The target is immunity protein 50 of a polymorphic toxin system from an unclassified Rathayibacter, or possibly one domain of it. Its binding site is an aromatic-rich face of strands, edged by loops.

Target sequence: MTTPGPRELLGVWVELEGADVNVMFELGDRLPMEQPDGWFSYGLRIINARGTFVKYFIARVTHDQATAYTFEFEKGTHTYYDPNRIEFRGTVLLAHFPNSTLDLAPGGSIAGFAVIDGNDIAENIRTYVLP

Starting design, a 90-residue minibinder: SVVYVVEFSRELLERSLAAFREVLRVYRENPEEGLRLLRRVFEELKKAKYGQDIIDAYNPAVTYFGSSEEGIERALEYMVRFLELQLGRL

Computed backbone of the complex, before any changes:
Amino acid sequence: MTTPGPRELLGVWVELEGADVNVMFELGDRLPMEQPDGWFSYGLRIINARGTFVKYFIARVTHDQATAYTFEFEKGTHTYYDPNRIEFRGTVLLAHFPNSTLDLAPGGSIAGFAVIDGNDIAENIRTYVLP
Amino acid sequence: SVVYVVEFSRELLERSLAAFREVLRVYRENPEEGLRLLRRVFEELKKAKYGQDIIDAYNPAVTYFGSSEEGIERALEYMVRFLELQLGRL
Repeated sequence: MTTPGPRELLGVWVELEGADVNVMFELGDRLPMEQPDGWFSYGLRIINARGTFVKYFIARVTHDQATAYTFEFEKGTHTYYDPNRIEFRGTVLLAHFPNSTLDLAPGGSIAGFAVIDGNDIAENIRTYVLP
Repeated sequence: SVVYVVEFSRELLERSLAAFREVLRVYRENPEEGLRLLRRVFEELKKAKYGQDIIDAYNPAVTYFGSSEEGIERALEYMVRFLELQLGRL
């Protein structure tokens, strides 16, 4: 990562509101609304203790637009959400995933990640689950 | 809120499967050359209808297996299986 400023993922916060999952991606600076030719994704990976459930909650950013989707790794299944589920709040990119299944039982793993153009990868970004 | 599912065409899936099989073959012999080929495949996918949605599966795969030389090989193998699975669903 050589581009300074806004695209660096500093942390991920997760909040459960009933059946909804809210994910907040804290960035190094305000994300510019005009991107060069590339695209990038910020995500949260959840693996249950048994390793039988692997689910991704992802905000993909292209140009001045972001798209929220989940990916169930074992099934190879995408679920895409309404574009209005993404909000840019200063240095935070907020993604809302209604009626999503999330297994946070002890013994599993939860980690944030960022991928830029499929090649520049930041892994194991610190993730916090809010009460 | 609207949730929708991507509909991949058979033509896109077959071309993508052939492309990822070639990337995997080249990567196993020369990882640097394999990555250069992968970047070209991504550039072509970005231009195709639903091509980005194929890339959307790669990003989870590489973060699942890790971005080491071995991890990328596993991710490429996953992509081949993912595309075969999508073809089987048509």

All structures and binding changes here are computed, and none is confirmed by measurement. Each step modifies the parent, the best design so far. Substituted residues always belong to the binder, and the partners they touch to the target.

Step 1 combines p.Asp53Ala, p.Tyr58Val, p.Pro60Val and p.Tyr78Met. Asp53 hydrogen-bonds to target His78 and Tyr80, Pro60 sits against Tyr56, Ile58 and Phe71, and Tyr78 against Phe71 and Phe73; Tyr58 has no steady partner. Predicted effect on binding: a large impairment. No reliable complex emerges, so blame cannot be assigned.

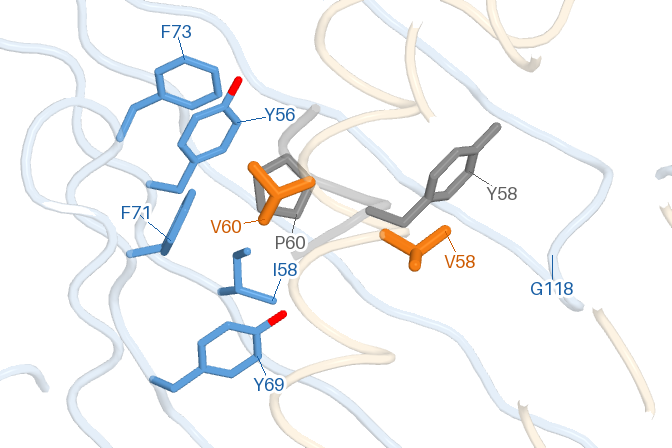
Substitutions p.Pro60Val and p.Tyr58Val near target Tyr56, Ile58 and Phe71, with old side chains gray, new ones orange and target residues blue. Only one of the repeated predictions is pictured each time, with dashes for its possible hydrogen bonds; the description keeps to bonds found in a majority of the models.

Step 2 makes p.Asp53Met, p.Asn59Phe, p.Pro60Val and p.Phe65Leu. Besides the contacts just described, Asn59 touches target Trp39 and Val115, and Phe65 touches Phe73. The computed binding verdict: steady. Phe59 additionally reaches Gly118 and Ile121, while Met53 trades the Tyr80 hydrogen bond for packing and Val60 loses Ile58. Gains and losses may cancel.

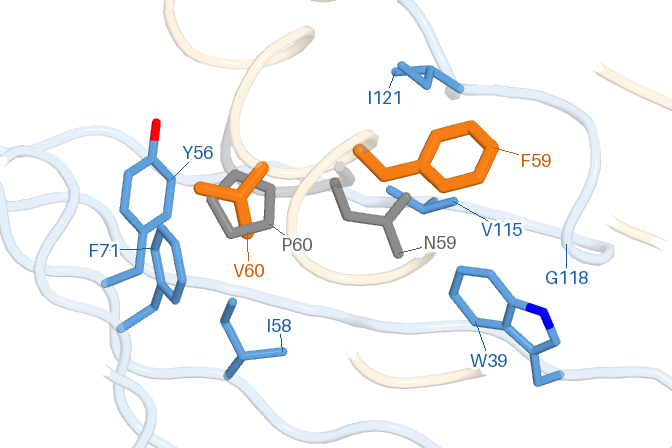
Substitutions p.Pro60Val and p.Asn59Phe with target Trp39, Tyr56, Val115 and Ile121.

Step 3 brings p.Ser1Lys, p.Val3Phe, p.Thr63Tyr and p.Tyr64Met. Ser1 grazes the target, Val3 touches Thr79 and Tyr81, Thr63 hydrogen-bonds to Arg45 and Tyr56, and Tyr64 covers Ile47, Val54 and Phe73. With these, the binder is expected to bind far worse. Tyr63 loses both hydrogen bonds and Met64 retains only Phe73, plausibly loosening this end of helix 3.

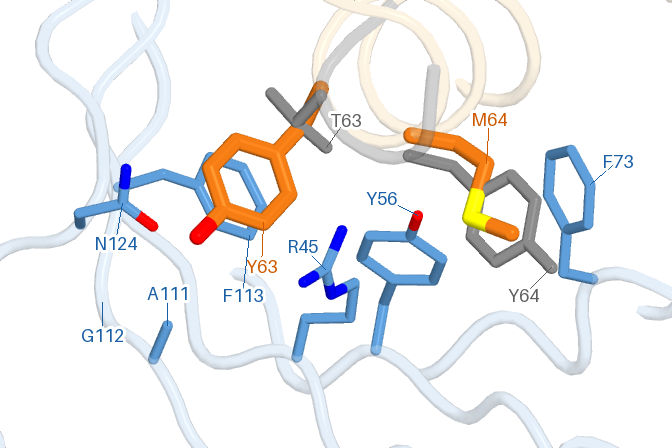
Substitutions p.Thr63Tyr and p.Tyr64Met with target Arg45, Tyr56, Phe73 and Phe113.

Step 4 joins p.Asp53Met, p.Ala57Phe and p.Arg89Glu. Asp53 holds target His78 and Tyr80, Ala57 faces Phe71, and Arg89 hydrogen-bonds to the backbone of Lys75 and Gly76. The change seems to hurt predicted binding badly, leaving no dependable pose. Met53 was tolerated earlier, so crowding at 57 or losing the donor at 89 is more suspect.

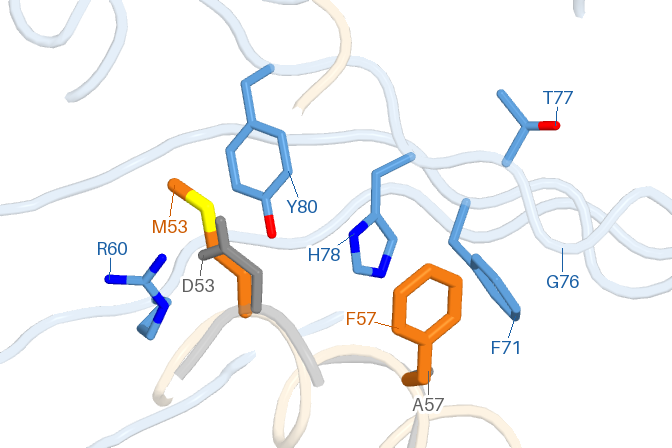
Substitutions p.Asp53Met and p.Ala57Phe with target Phe71, His78 and Tyr80.

Step 5 makes p.Val3Pro, p.Phe82Asn and p.Gln86Val. Val3 lies along target Thr79 and Tyr81, Phe82 against Phe71, Gly76 and His78, and Gln86 hydrogen-bonds to Gly76. Modelled effect: a large impairment, without a credible complex. Proline suits strands poorly, asparagine offers little nonpolar surface, and valine's side chain cannot hydrogen-bond; any could matter.

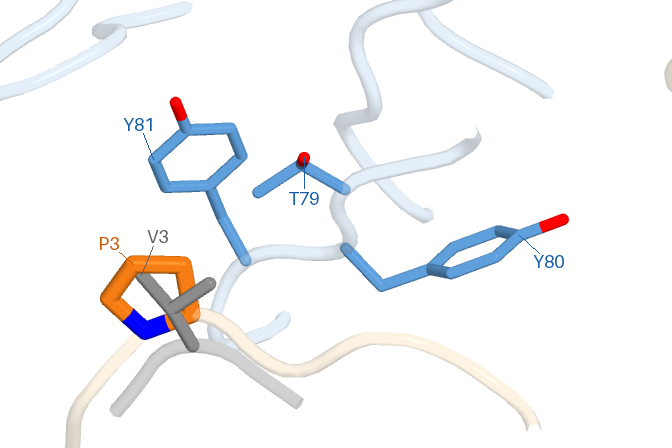
Substitution p.Val3Pro beside target Thr79, Tyr80 and Tyr81.

Step 6 pairs p.Val6Met with p.Arg81Gly. Val6 touches target Tyr80, while Arg81 has no lasting partner. The predicted verdict: improved, making this the parent. Met6 reaches His78 as well and Gly81 stays out of contact. The longer side chain may help, though neither substitution is tested alone.

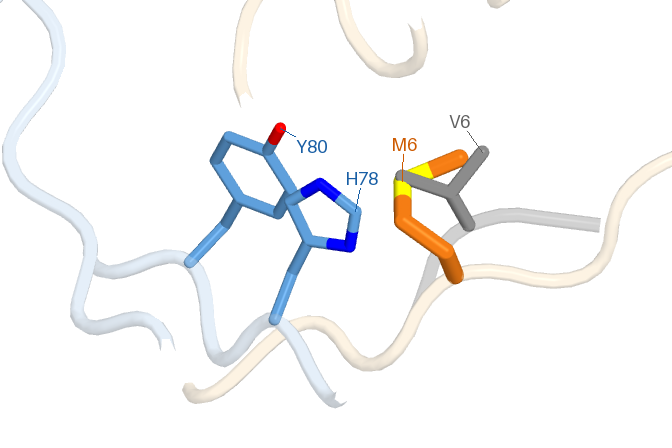
Substitution p.Val6Met with target His78 and Tyr80.

Step 7 tries p.Arg39Lys, p.Asp53Glu and p.Asp56Leu. Arg39 brushes target Asn119; both aspartates now form salt bridges to Arg60 and hydrogen bonds to Tyr80. If these are made, the binder is predicted to bind far worse. No trustworthy pose results. Leucine removes a charge facing Arg60, and the longer glutamate may fit poorly at 53.

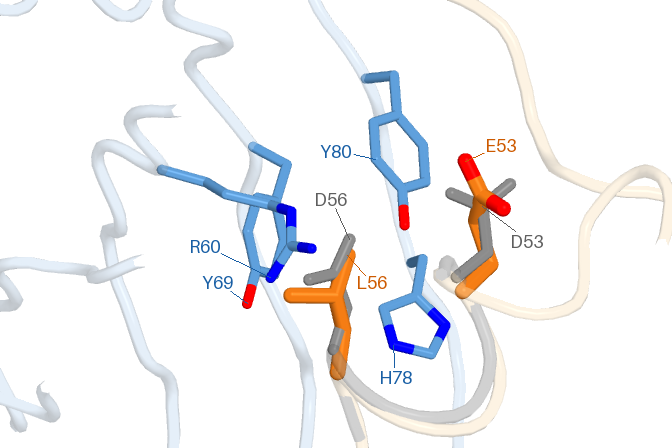
Substitutions p.Asp56Leu and p.Asp53Glu with target Arg60, Tyr69 and Tyr80.

Step 8 makes p.Asn59Ser and p.Thr63Leu. Asn59 rests on target Val115, and Thr63 hydrogen-bonds to Tyr56 and, through a backbone bond, to Arg45. The pair seems to hurt greatly in the model. Ser59 hardly reaches Val115; Leu63 adds packing but loses the Tyr56 bond. As with Tyr63, bulk apparently cannot replace a well-placed hydroxyl.

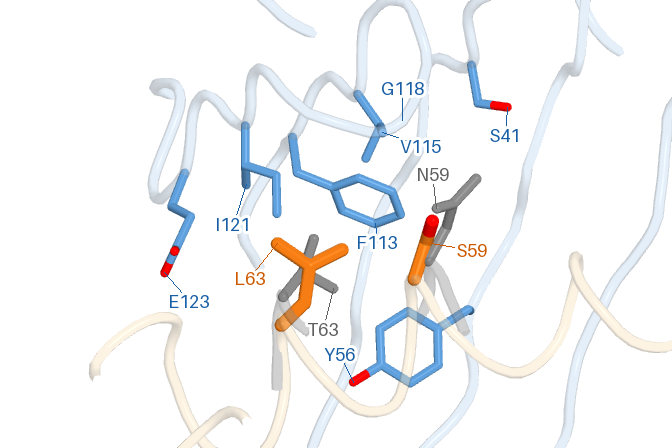
Substitutions p.Thr63Leu and p.Asn59Ser with target Tyr56, Phe113 and Val115.

Step 9 combines p.Arg39Lys, p.Ala57Arg, p.Tyr78Phe and p.Arg89Lys. Arg39 skims target Asn119, Ala57 meets Phe71, Tyr78 hydrogen-bonds to the Phe73 backbone, and Arg89 to that of Lys75 and Gly76. Computed effect: a large impairment, with no convincing placement. Position 57 may again be overcrowded, though the missing hydroxyl at 78 is another candidate.

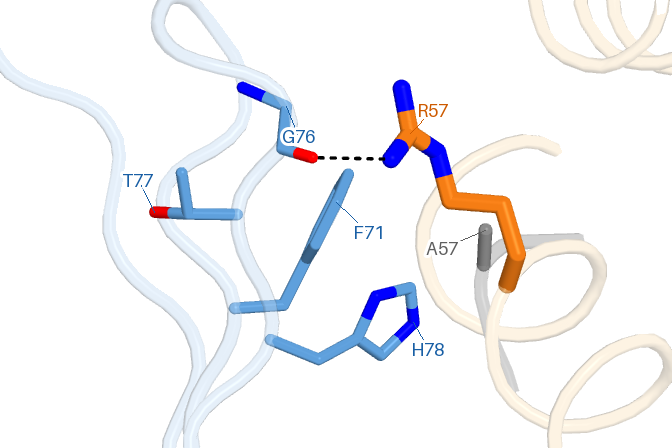
Substitution p.Ala57Arg with target Phe71, Gly76 and His78.

Step 10 introduces p.Val3Phe, p.Phe42His and p.Gln52Ala. Val3 touches target Thr79 and Tyr81, Phe42 grazes Gly118, and Gln52 leans on Arg60. The modelled verdict: improved, and this becomes the parent. Phe3 and His42 keep the same partners, Ala52 meets Trp39, and binder Asp56 and Asn59 gain hydrogen bonds to Tyr69 and Ser41. Helix 3 may settle better, but no single cause stands out.

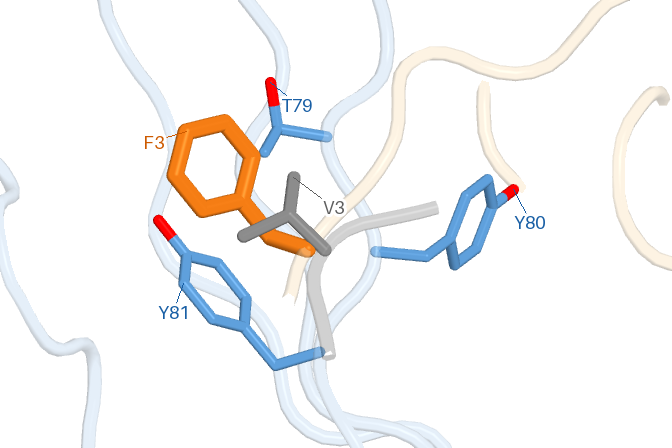
Substitution p.Val3Phe with target Thr79, Tyr80 and Tyr81.

Step 11 makes p.Asp56Glu, p.Asn59Phe, p.Pro60His and p.Gln86Asn. Asp56 engages target Arg60, Tyr69 and Tyr80; Asn59, Ser41 and Val115; Pro60, Tyr56, Ile58 and Phe71; and Gln86, Gly76. With these, the binder is expected to bind better, and it becomes the parent. Glu56 keeps the salt bridge and hydrogen-bonds to Trp39, Ser41 and Tyr69. Phe59 covers Val115 and Gly118 through Ile121, His60 adds Tyr69 and Phe113, and Asn86 retains its bond. Together, the larger side chains probably fill the site more completely.

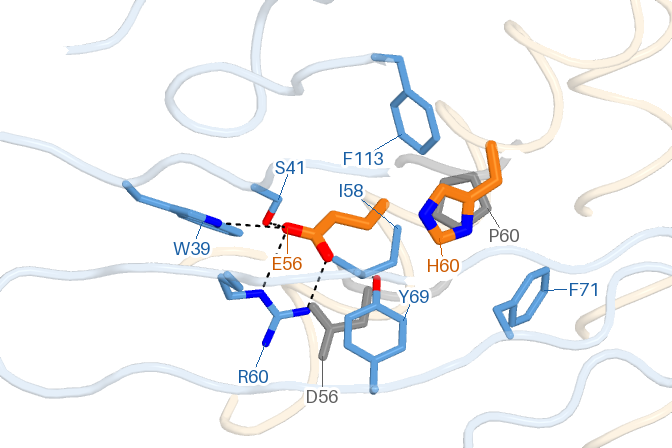
Substitutions p.Pro60His and p.Asp56Glu with target Trp39, Arg60, Tyr69 and Phe113.

Step 12 tries p.Arg39Lys, p.His60Met and p.Leu85Arg. Arg39 touches target Asn119, His60 sits among the aromatics, and Leu85 rests on Lys75. The change seems to do nothing to predicted binding. Lys39 and Arg85 make little contact, while Met60 keeps all of histidine's partners, suggesting that position 60 needs no ring.

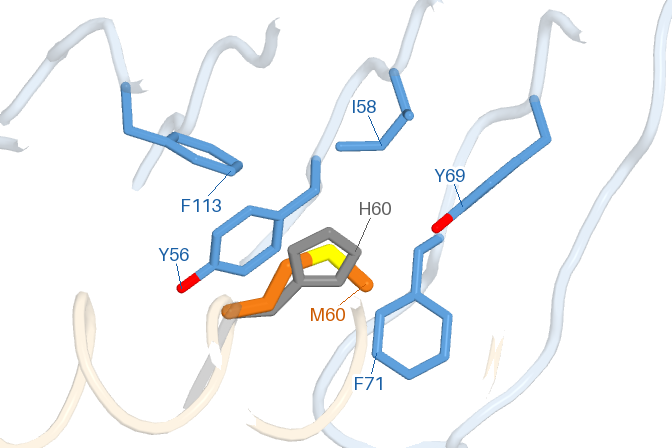
Substitution p.His60Met with target Tyr56, Tyr69, Phe71 and Phe113.

Step 13 makes p.Phe3Val, p.Ala18Glu, p.Glu56Asp and p.Phe59Asp. Phe3 touches target Tyr81, Ala18 has no steady partner, Glu56 bridges to Arg60 and bonds with Ser41, and Phe59 covers the Gly118 loop. Predicted effect: a probable impairment. Asp56 misses Ser41, and Asp59 keeps only Val115 and Ile121, where a charge likely fits poorly.

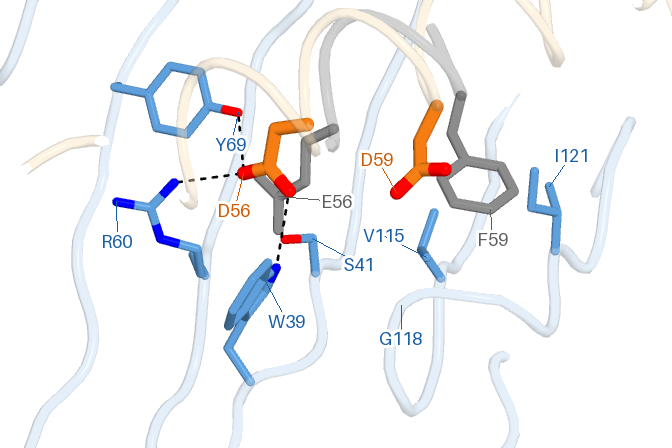
Substitutions p.Glu56Asp and p.Phe59Asp with target Ser41, Arg60, Val115 and Ile121.

Step 14 combines p.Phe8Leu, p.Lys46Asn, p.Ala61Gly and p.Ser67Thr. Phe8 touches target His78, Lys46 hydrogen-bonds to Asp117 and Asn119, Ala61 meets Phe73, and Ser67 grazes Glu123. The computed verdict: worsened. Leu8 loses contact, Asn46 bonds only to Trp39, and Gly61 scarcely meets Phe73. Shortening these side chains probably thins the interface.

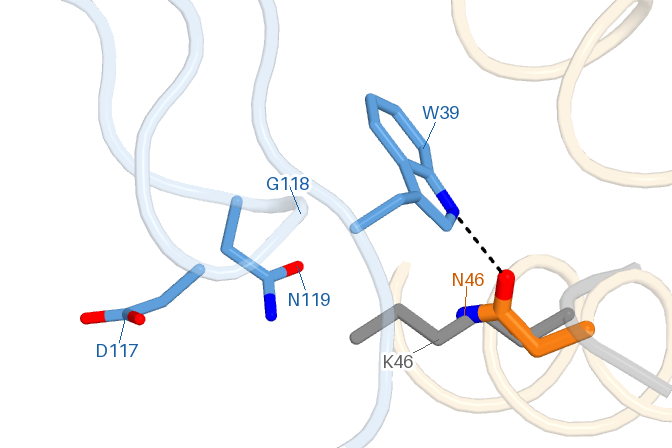
Substitution p.Lys46Asn with target Trp39, Asp117 and Asn119.

Step 15 brings p.Val2Glu, p.Met6Val and p.Arg39Lys. Val2 skims the target near Tyr81, Met6 contacts His78 and Tyr80, and Arg39 touches Asn119. If these are made, the binder is predicted to bind about equally well. Glu2 pairs its backbone with Asp82, Lys39 loses contact, and Val6 keeps methionine's partners, so the extra length at 6 appears dispensable here.

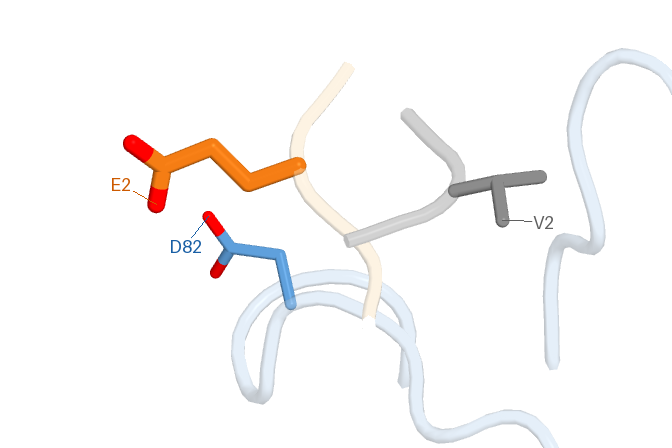
Substitution p.Val2Glu beside target Asp82, with the old binder laid onto the new pose.

Step 16 makes p.Phe3Lys, p.Asp53Tyr, p.Phe59Tyr and p.Phe82Ser. Phe3 touches target Tyr81, Asp53 holds Arg60 and Tyr80, Phe59 covers the Gly118 loop, and Phe82 lies on Phe71, Gly76 and His78. The change seems to hurt predicted binding severely. Lys3 and Tyr59 stay in contact, but Tyr53 gives up the salt bridge and Ser82 only brushes Gly76. Those losses are the likelier causes.

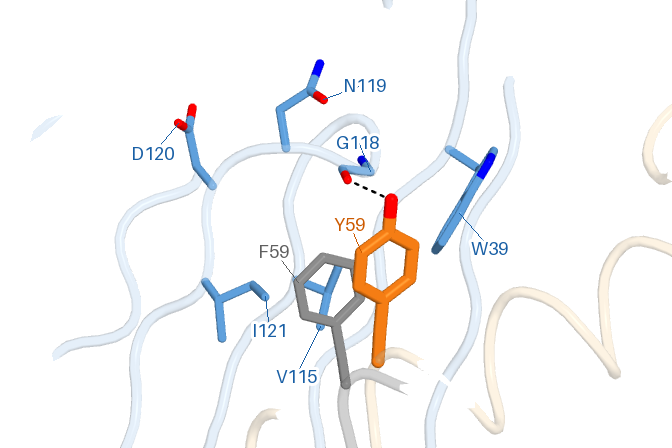
Substitution p.Phe59Tyr with target Trp39, Val115, Gly118 and Ile121.

The best design comes from step 11 and is predicted to bind far better than the start. It carries p.Val3Phe, p.Val6Met, p.Phe42His, p.Gln52Ala, p.Asp56Glu, p.Asn59Phe, p.Pro60His, p.Arg81Gly and p.Gln86Asn.

Final sequence: SVFYVMEFSRELLERSLAAFREVLRVYRENPEEGLRLLRRVHEELKKAKYGADIIEAYFHAVTYFGSSEEGIERALEYMVGFLELNLGRL

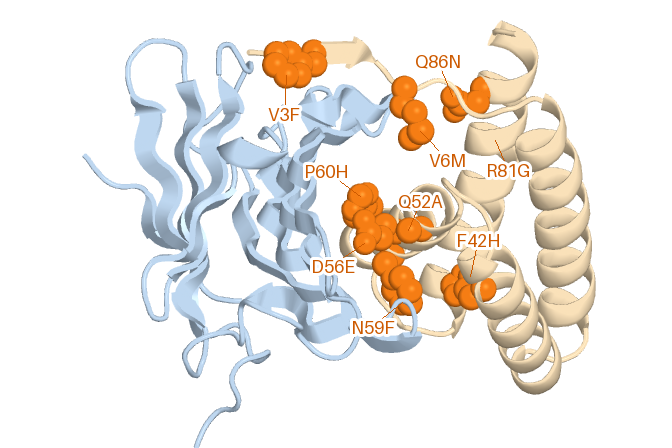
The final complex, target pale blue and binder pale orange, with side chains that differ from the start as orange spheres.

The predictions favor an interface centred on binder helix 3, although grouped substitutions leave individual preferences tentative. They favor Asp53 and Glu56 facing target Arg60, phenylalanine at 59 over Val115 and Ile121, histidine or methionine at 60 among the aromatics, Thr63 bonded to Tyr56, and Tyr64 over Ile47, Val54 and Phe73. Around that core, they favor binder Tyr78 and Phe82 against target Phe71, hydrogen-bond donors at 86 and 89 toward the Lys75–Gly76 backbone, Lys46 reaching the Asp117 loop, and an N-terminal strand paired with target Tyr80. They argue against bulk at binder positions 57 and 63, small polar residues at 59 and 82, losing the charge at 56, and proline in the strand.